Designing an antibody against a ribonuclease P protein

The surface this antibody covers is a patch of beta strands bordered by helices and loops, with exposed backbone, a few greasy side chains and several positive charges. It belongs to the ribonuclease P protein component of Butyrivibrio. Every structure and binding effect described here is computed, and none is measured at the bench.

The target sequence: MKSLRKSHEFKNVYNNGRSIADRYLVLYVWENKTQDSYLGISCSKKIGNSVVRHHFARLIREIVRLHEQMFNSGLNIVVVARSASKDADYHTLEDSFLKLMARAHLMQNSEQV

The starting antibody Fv: VH: EVKLLESGPGLVAPSESLSITCTISGFDLSNASISWIRQPPGKGLEWLGVIWYNNRKYFNSLFKSRLSITRDNSKSQVFLEMDSLQTDDTAMYYCAKVKEGLGIMYWGQGTSVTVSS VL: EIVMTQSPKFMSTSIGDRVNITCKATQNVKDQVTWYQQKPGQSPQALIFLADELNTGVPARFTGSGSGTDFTLTINNVKSEDLADYFCLQSEEIPWTFGSGTKLEIK

Folding the sequences together gives this model.
């Protein structure tokens, strides 16, 4: 997936997208009506220092990279860390992200693939 | 930026109907969920109902028999209708944008409705 | 329906003080609690959502805590502009229900 980079791109997802959350993550998702998908990652200073925040972002990028073939096309996704993400490992964040995507009906239906 | 503006009749006679229009700007209504809330003078807030982005509707059972919520995405408008008003329906009426999975609401300015003869 | 019991109903405090406002739910609402501030003559503004997430633009001196049935809004270093009514809202279960509110006055 390509990256969201500009503040107006993030704001569009926040204002026009759907949202879902669990203990670890908030996901904002906007259907952009194209074939391309984009990922933004937000991790506030309350989560931790720059090392902690960079580590979180790296984990989210890896989760998305490994699973993006299963996502519906044309999604602008913003992933926001919650406080519980500070100490969460890769597998915890992976389970959280994939469950949220599934509950939001953003995963391709295996019966139709 | 994100704005909701309620427009209503101001004064309604007892037993008549209320119609309030919520006009939105700064976001795409077709992807948004809108809730209605009222606040009687000197009293707490009362949740009336919600219309989701997919047009599903849920109402507070106390009001369900006399409420209707509809939307027109092309006009960026949501409508509240309430039948058989009585004086205790006097309140400030709000529409609010809901983040479905988060529960957070972003409220309009409100419109005052007085039920009196 | 889920009842949100909010306390105190009234609080008078001084600038610089720390204030705690509580809401207790009659059943588990997980983290589905939002705290609102309503200044005189204004509509409510969200302070905290998901029990502990700070809304954009809200000063960091506002914090939220709790889960399940017991929730707290904390105002650190109270300022004169904090004169308002404060409400909790649960959105776990329809009908969504508000706490009765807390009026905060500044001495």

Numbering runs sequentially along each chain. At the start, heavy-chain V2 rests against target N15, while heavy-chain K97 hydrogen-bonds to the backbone of N15 and heavy-chain K99 to that of target Y14 and G17. Heavy-chain L102 lies over target S19, V26 and Y28. Light-chain D31, L50, D52 and E53 surround target R82, and E53 also reaches target K46. Each design is built on the best so far, called the baseline, and compared with it.

1. Do heavy-chain N31V and light-chain E53Y bring about stronger binding than the baseline's? No, predicted binding weakens greatly. Heavy-chain N31, in CDR-H1, has no steady contact, whereas light-chain E53, in CDR-L2, forms salt bridges with target K46 and R82. The variant has no reliable bound structure. An aromatic ring may fit poorly beside R82, but neither substitution can be blamed alone.

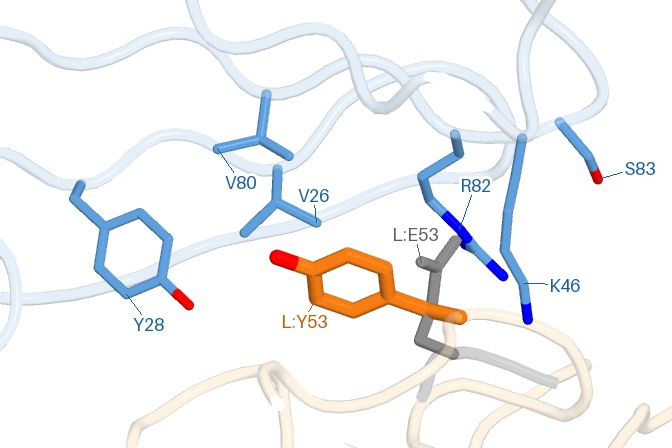
Light-chain E53Y, with the old side chain gray, the new one orange and target residues, including K46 and R82, blue. Only one of the repeated predictions is pictured each time, with dashes for its possible hydrogen bonds; only those that persist from model to model count as bonds in the text.

2. Is the light-chain S91D version a better binder than the baseline? No, it is predicted to be far poorer. This CDR-L3 serine has no lasting contact with the target, and the aspartate version cannot be placed with confidence. The contacts leave the loss unexplained.

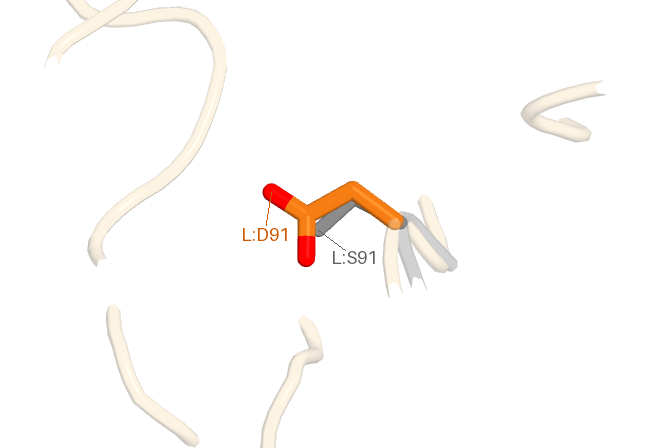
Light-chain S91D, laid onto the baseline's pose, with no target residue near enough to draw.

3. Compare the light-chain K30D variant with the baseline: which binds more tightly? The baseline does, by a wide predicted margin. The CDR-L1 lysine has no steady partner, and the variant's pose is uncertain, so contacts offer no explanation. Adding negative charge against a basic target is evidently no guarantee of improvement.

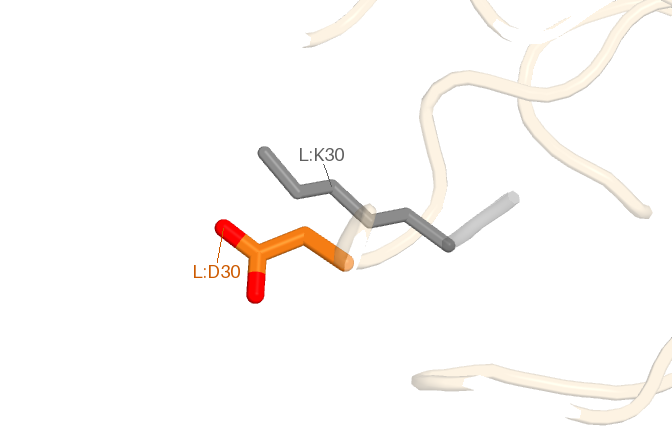
Light-chain K30D, with no target residue close enough to show.

4. Do light-chain D52M and L54Y weaken the interaction? Yes, the modelled interaction weakens. In CDR-L2, D52 gives up its salt bridge with target R82, and methionine only grazes R82 and S83. The new tyrosine packs against target K46, which leucine merely brushes. Elsewhere, light-chain E53 loses its bridge to K46, and heavy-chain K99 gains contact with target Y28. The added packing may not repay the lost charge pairing, though the two substitutions cannot be separated.

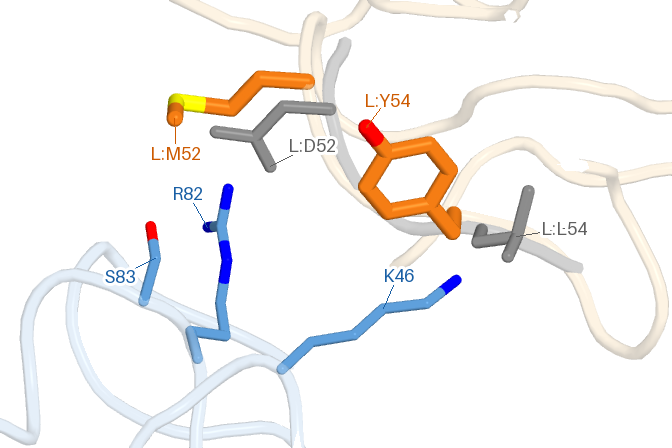
Light-chain D52M and L54Y beside target K46, R82 and S83.

5. Does light-chain L50F hurt binding? Yes, it is predicted to hurt badly. This CDR-L2 leucine lies against target R82 and hydrogen-bonds to it through its own backbone. With phenylalanine, no dependable pose emerges. Both side chains are hydrophobic, so the larger, stiffer ring is a plausible cause.

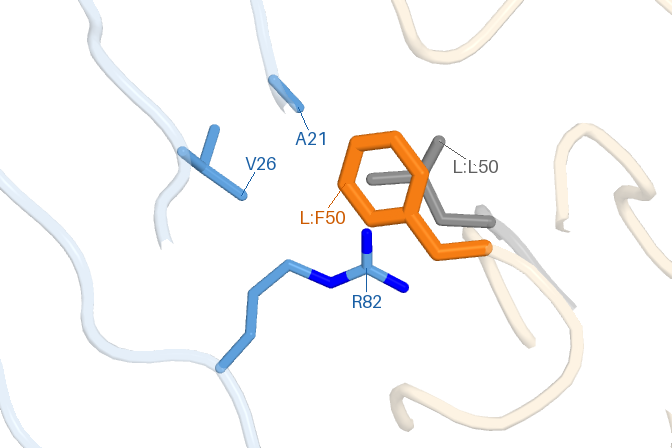
Light-chain L50F, laid onto the baseline's pose, with target A21, V26 and R82.

6. Does heavy-chain Y53I bring about stronger binding? No, computed binding weakens sharply. The CDR-H2 tyrosine only brushes target R18, and the isoleucine variant has no trustworthy placement. So faint a contact hardly explains the loss; perhaps the ring helps shape the antibody's own loops.

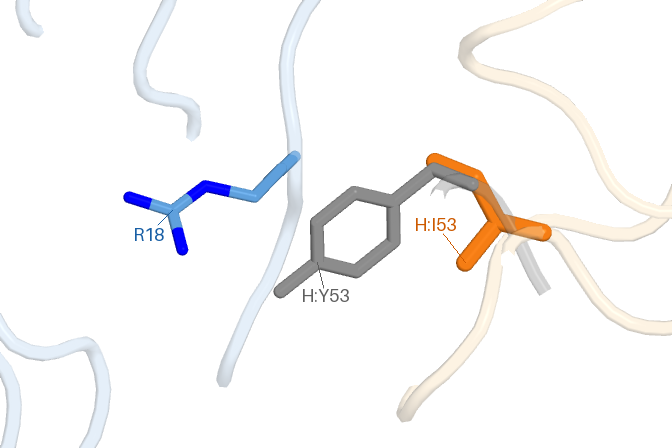
Heavy-chain Y53I near target R18.

7. Is the heavy-chain D28N version a better binder than the baseline? No, it is expected to be poorer. The CDR-H1 aspartate lightly touches target N16, while asparagine, similar in size but neutral, keeps no steady contact. The antibody also sits differently, so the loss is hard to trace to that one touch.

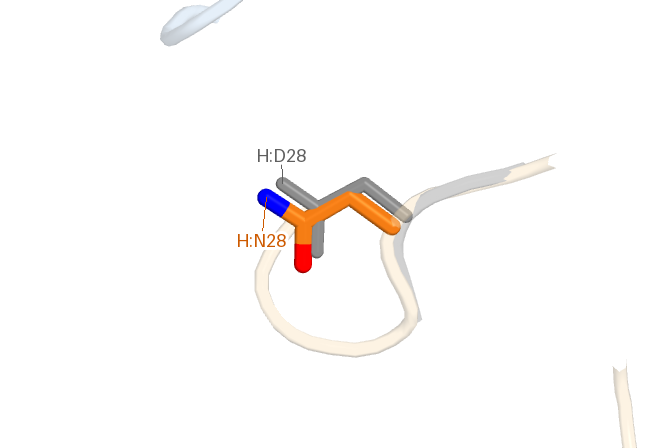
Heavy-chain D28N, with the old binder laid onto the new pose and no target residue within drawing range.

8. Which binds more tightly, the baseline or a variant with heavy-chain N31Y and light-chain E53H? The baseline does, and the predicted gap is large. Heavy-chain N31 has no steady contact to lose, but light-chain E53 pairs with target K46 and R82, which histidine cannot do by charge. The new pose is unresolved. As in design 1, a ring beside R82 may be awkward, or the heavy-chain substitution may be responsible.

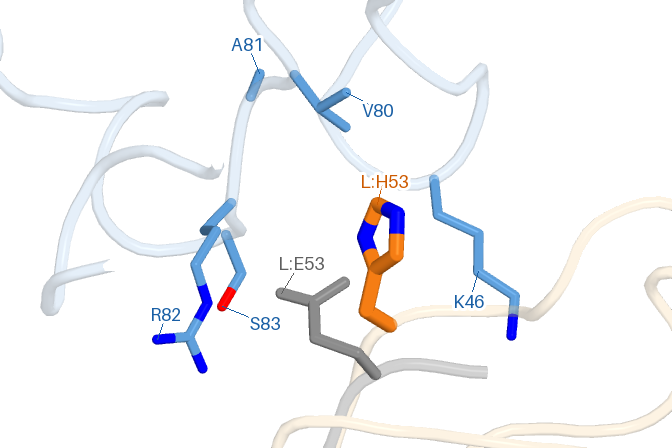
Light-chain E53H among target K46, V80, A81, R82 and S83.

9. Does heavy-chain K99M weaken the interaction? No, the predicted interaction tightens. In CDR-H3, the lysine's hydrogen bonds to the backbone of target Y14 and G17 give way to methionine packing against target Y28. A flexible, nonpolar side chain suits an aromatic neighbor, and it probably avoids the cost of stripping water from a charge. K99M becomes the first substitution carried into the baseline.

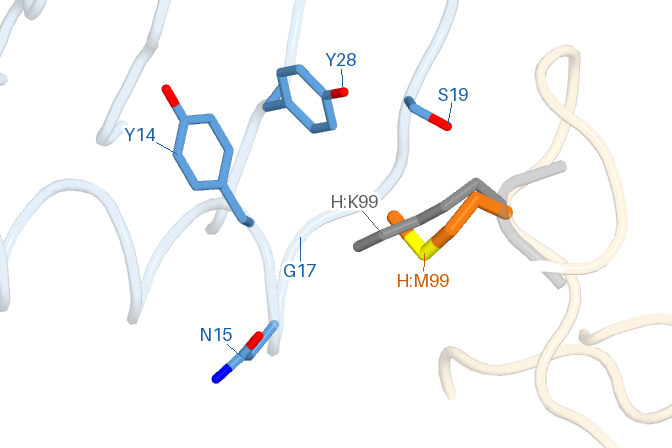
Heavy-chain K99M with target Y14, N15, G17, S19 and Y28.

10. Does heavy-chain L102F hurt binding? Yes, modelled binding suffers greatly. This CDR-H3 leucine sits on target strand residues S19 and Y28, and the phenylalanine variant finds no convincing pose. The likely reading is that this spot accepts an aliphatic side chain but lacks room for a broad ring.

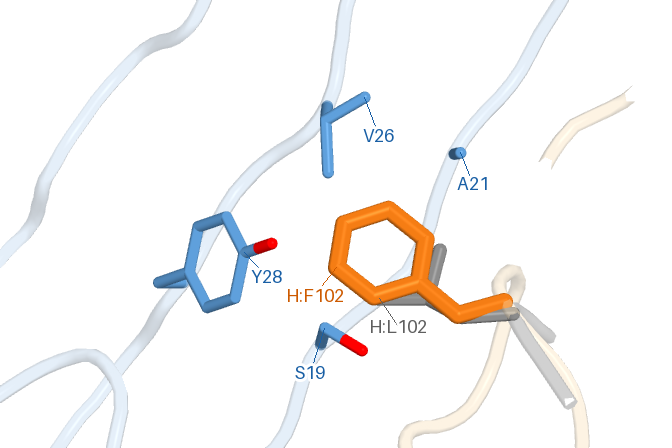
Heavy-chain L102F with target S19, A21, V26 and Y28.

11. Does heavy-chain G101D bring about stronger binding than the baseline's? Yes, stronger binding is predicted. The CDR-H3 glycine makes no steady contact, whereas aspartate hydrogen-bonds to the backbone of target A21 and forms a salt bridge with target R103. This acid seems to help because it lands within reach of both a backbone donor and a positive charge. G101D joins the baseline.

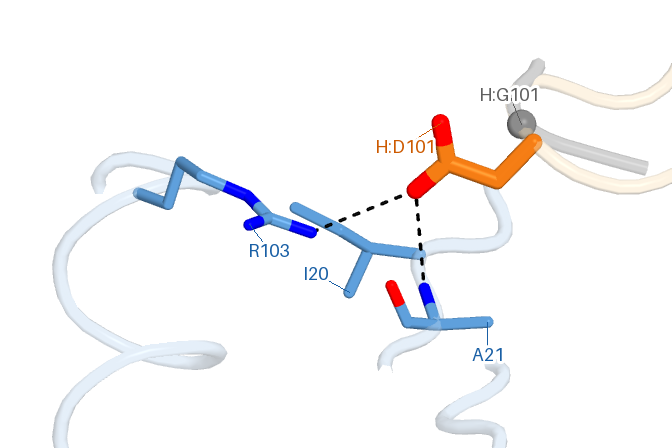
Heavy-chain G101D with target I20, A21 and R103.

12. Is the heavy-chain L102I version a better binder? No, it and the baseline are predicted to be about on par. Leucine contacts target S19 and Y28; isoleucine keeps only Y28, while heavy-chain D101 gains packing against target A21. The two isomers share size and hydrophobicity, and these small shifts may cancel. Leucine stays.

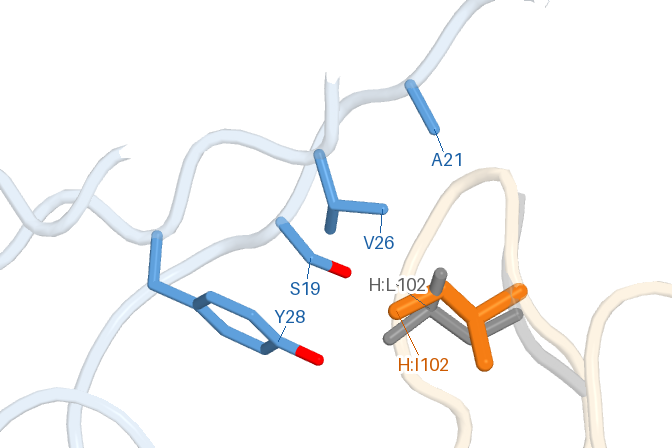
Heavy-chain L102I with target S19, A21, V26 and Y28.

13. Compare the baseline with a variant carrying heavy-chain N55G and light-chain E53M: which binds more tightly? The variant does, according to the prediction. Heavy-chain position 55, in CDR-H2, has no steady contact before or after. Light-chain position 53 trades salt bridges with target K46 and R82 for packing against R82, and heavy-chain D101 gains packing against target A21. Methionine may lie comfortably along the arginine's hydrocarbon stretch, while glycine could relax its own loop. Neither earns the credit alone, and both enter the baseline.

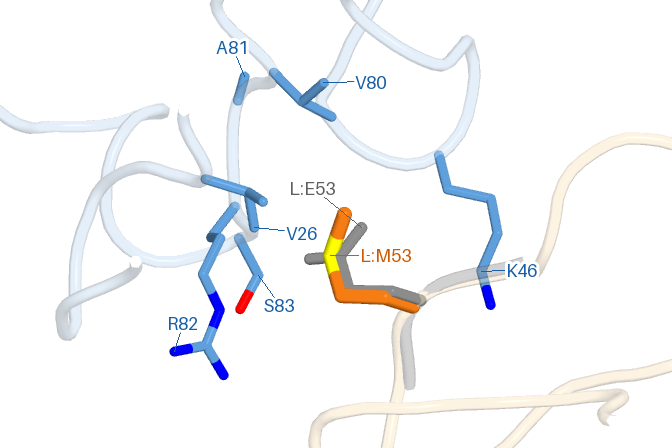
Light-chain E53M among target residues including K46, V80 and R82.

14. Does heavy-chain L102I weaken the interaction on this new baseline? No, the computed interaction is essentially unaffected. This time isoleucine rests on both target S19 and Y28, just as leucine does, again suggesting that either branching pattern fits. The baseline keeps leucine.

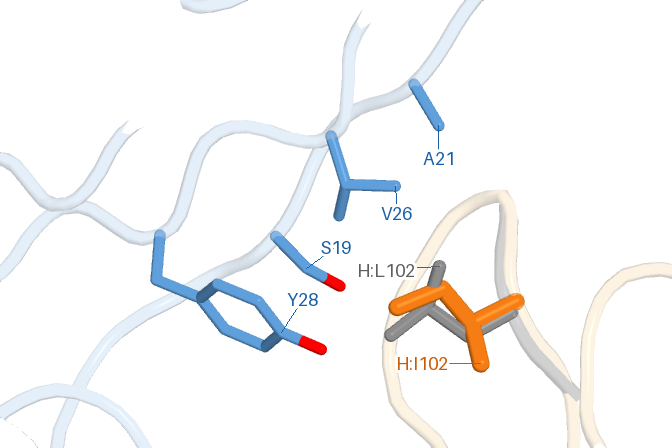
Heavy-chain L102I beside target S19, A21, V26 and Y28.

15. Do the reversions heavy-chain D101G and light-chain M53E hurt binding? Yes, they are predicted to hurt it. Glycine forfeits the packing against target I20 and A21, the hydrogen bond to A21 and the bridge to target R103. Glutamate regains its bridges with target K46 and R82 while still lying against R82. Heavy-chain Y53 gains packing against target R18, and heavy-chain Y106 loses a hydrogen bond to target N15. Given design 11, losing the aspartate probably contributes, but the glutamate's share is unknown. The baseline stands.

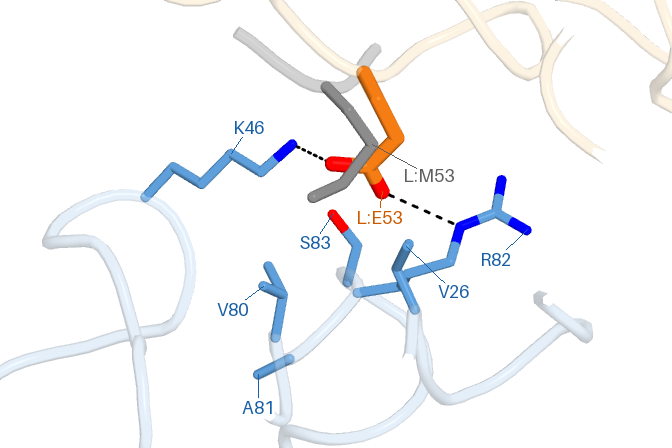
Light-chain M53E among target residues including K46, V80 and R82.

16. Do heavy-chain L102G and light-chain D31A bring about stronger binding? No, predicted binding weakens greatly. Glycine loses the leucine's hold on target S19 and Y28, and in CDR-L1 the salt bridge to target R82 shrinks to a glancing touch. Heavy-chain E100 loses its backbone hydrogen bond to S19, heavy-chain D101 its packing against target A21, and light-chain L50 its packing against R82. Heavy-chain D28, K97 and Y53 gain contacts with target N16, G17 and R18, respectively, apparently too little compensation. Either substitution could drive the loss, and neither is kept.

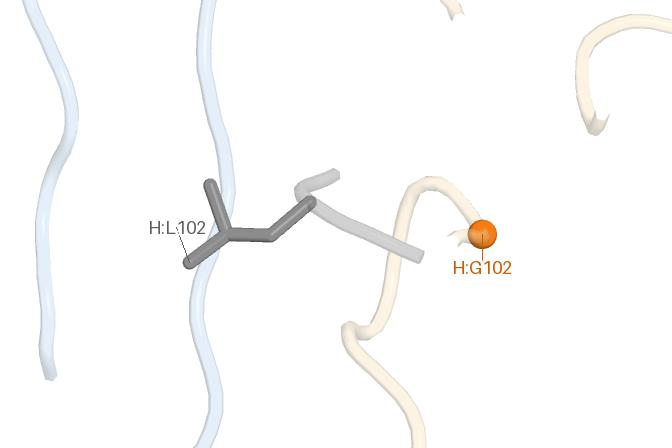
Heavy-chain L102G, with the old binder laid onto the new pose and no target residue close enough to draw.

The best overall is design 13, which carries heavy-chain N55G, K99M and G101D with light-chain E53M and is predicted to bind far better than the start.

Its sequence: VH: EVKLLESGPGLVAPSESLSITCTISGFDLSNASISWIRQPPGKGLEWLGVIWYNGRKYFNSLFKSRLSITRDNSKSQVFLEMDSLQTDDTAMYYCAKVMEDLGIMYWGQGTSVTVSS VL: EIVMTQSPKFMSTSIGDRVNITCKATQNVKDQVTWYQQKPGQSPQALIFLADMLNTGVPARFTGSGSGTDFTLTINNVKSEDLADYFCLQSEEIPWTFGSGTKLEIK

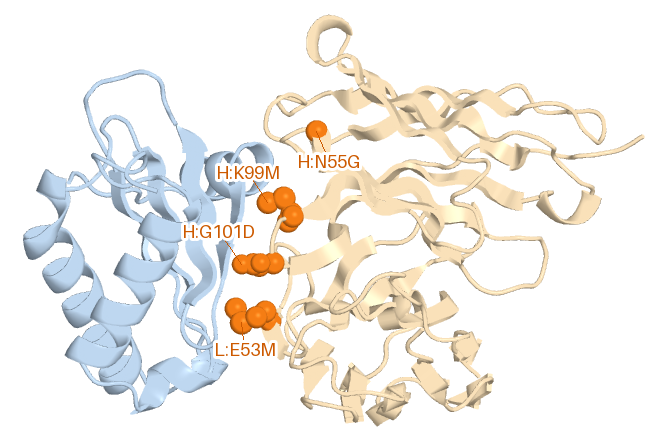
The final complex, with the target pale blue, the binder pale orange and side chains that differ from the start as orange spheres.

So what does this target want? Along its strands, the predictions favor a CDR-H3 with methionine at heavy-chain 99 and leucine or isoleucine at 102, covering target S19 and Y28. Between them they favor aspartate at heavy-chain 101, reaching target R103 and the backbone of A21. Heavy-chain E100 adds a backbone hydrogen bond to S19, and heavy-chain V2, K97 and Y106 hold target N15, though no alternatives to these are tested.

Around target R82, the predictions favor leucine at light-chain 50 and, on the evidence of paired substitutions only, aspartates at light-chain 31 and 52 and methionine at 53. They disfavor phenylalanine at light-chain 50 or heavy-chain 102, acids at light-chain 30 or 91, and possibly rings at light-chain 53 or glycine at heavy-chain 102. They also favor keeping heavy-chain D28 and Y53, a reminder that a residue with little visible contact can still be costly to replace.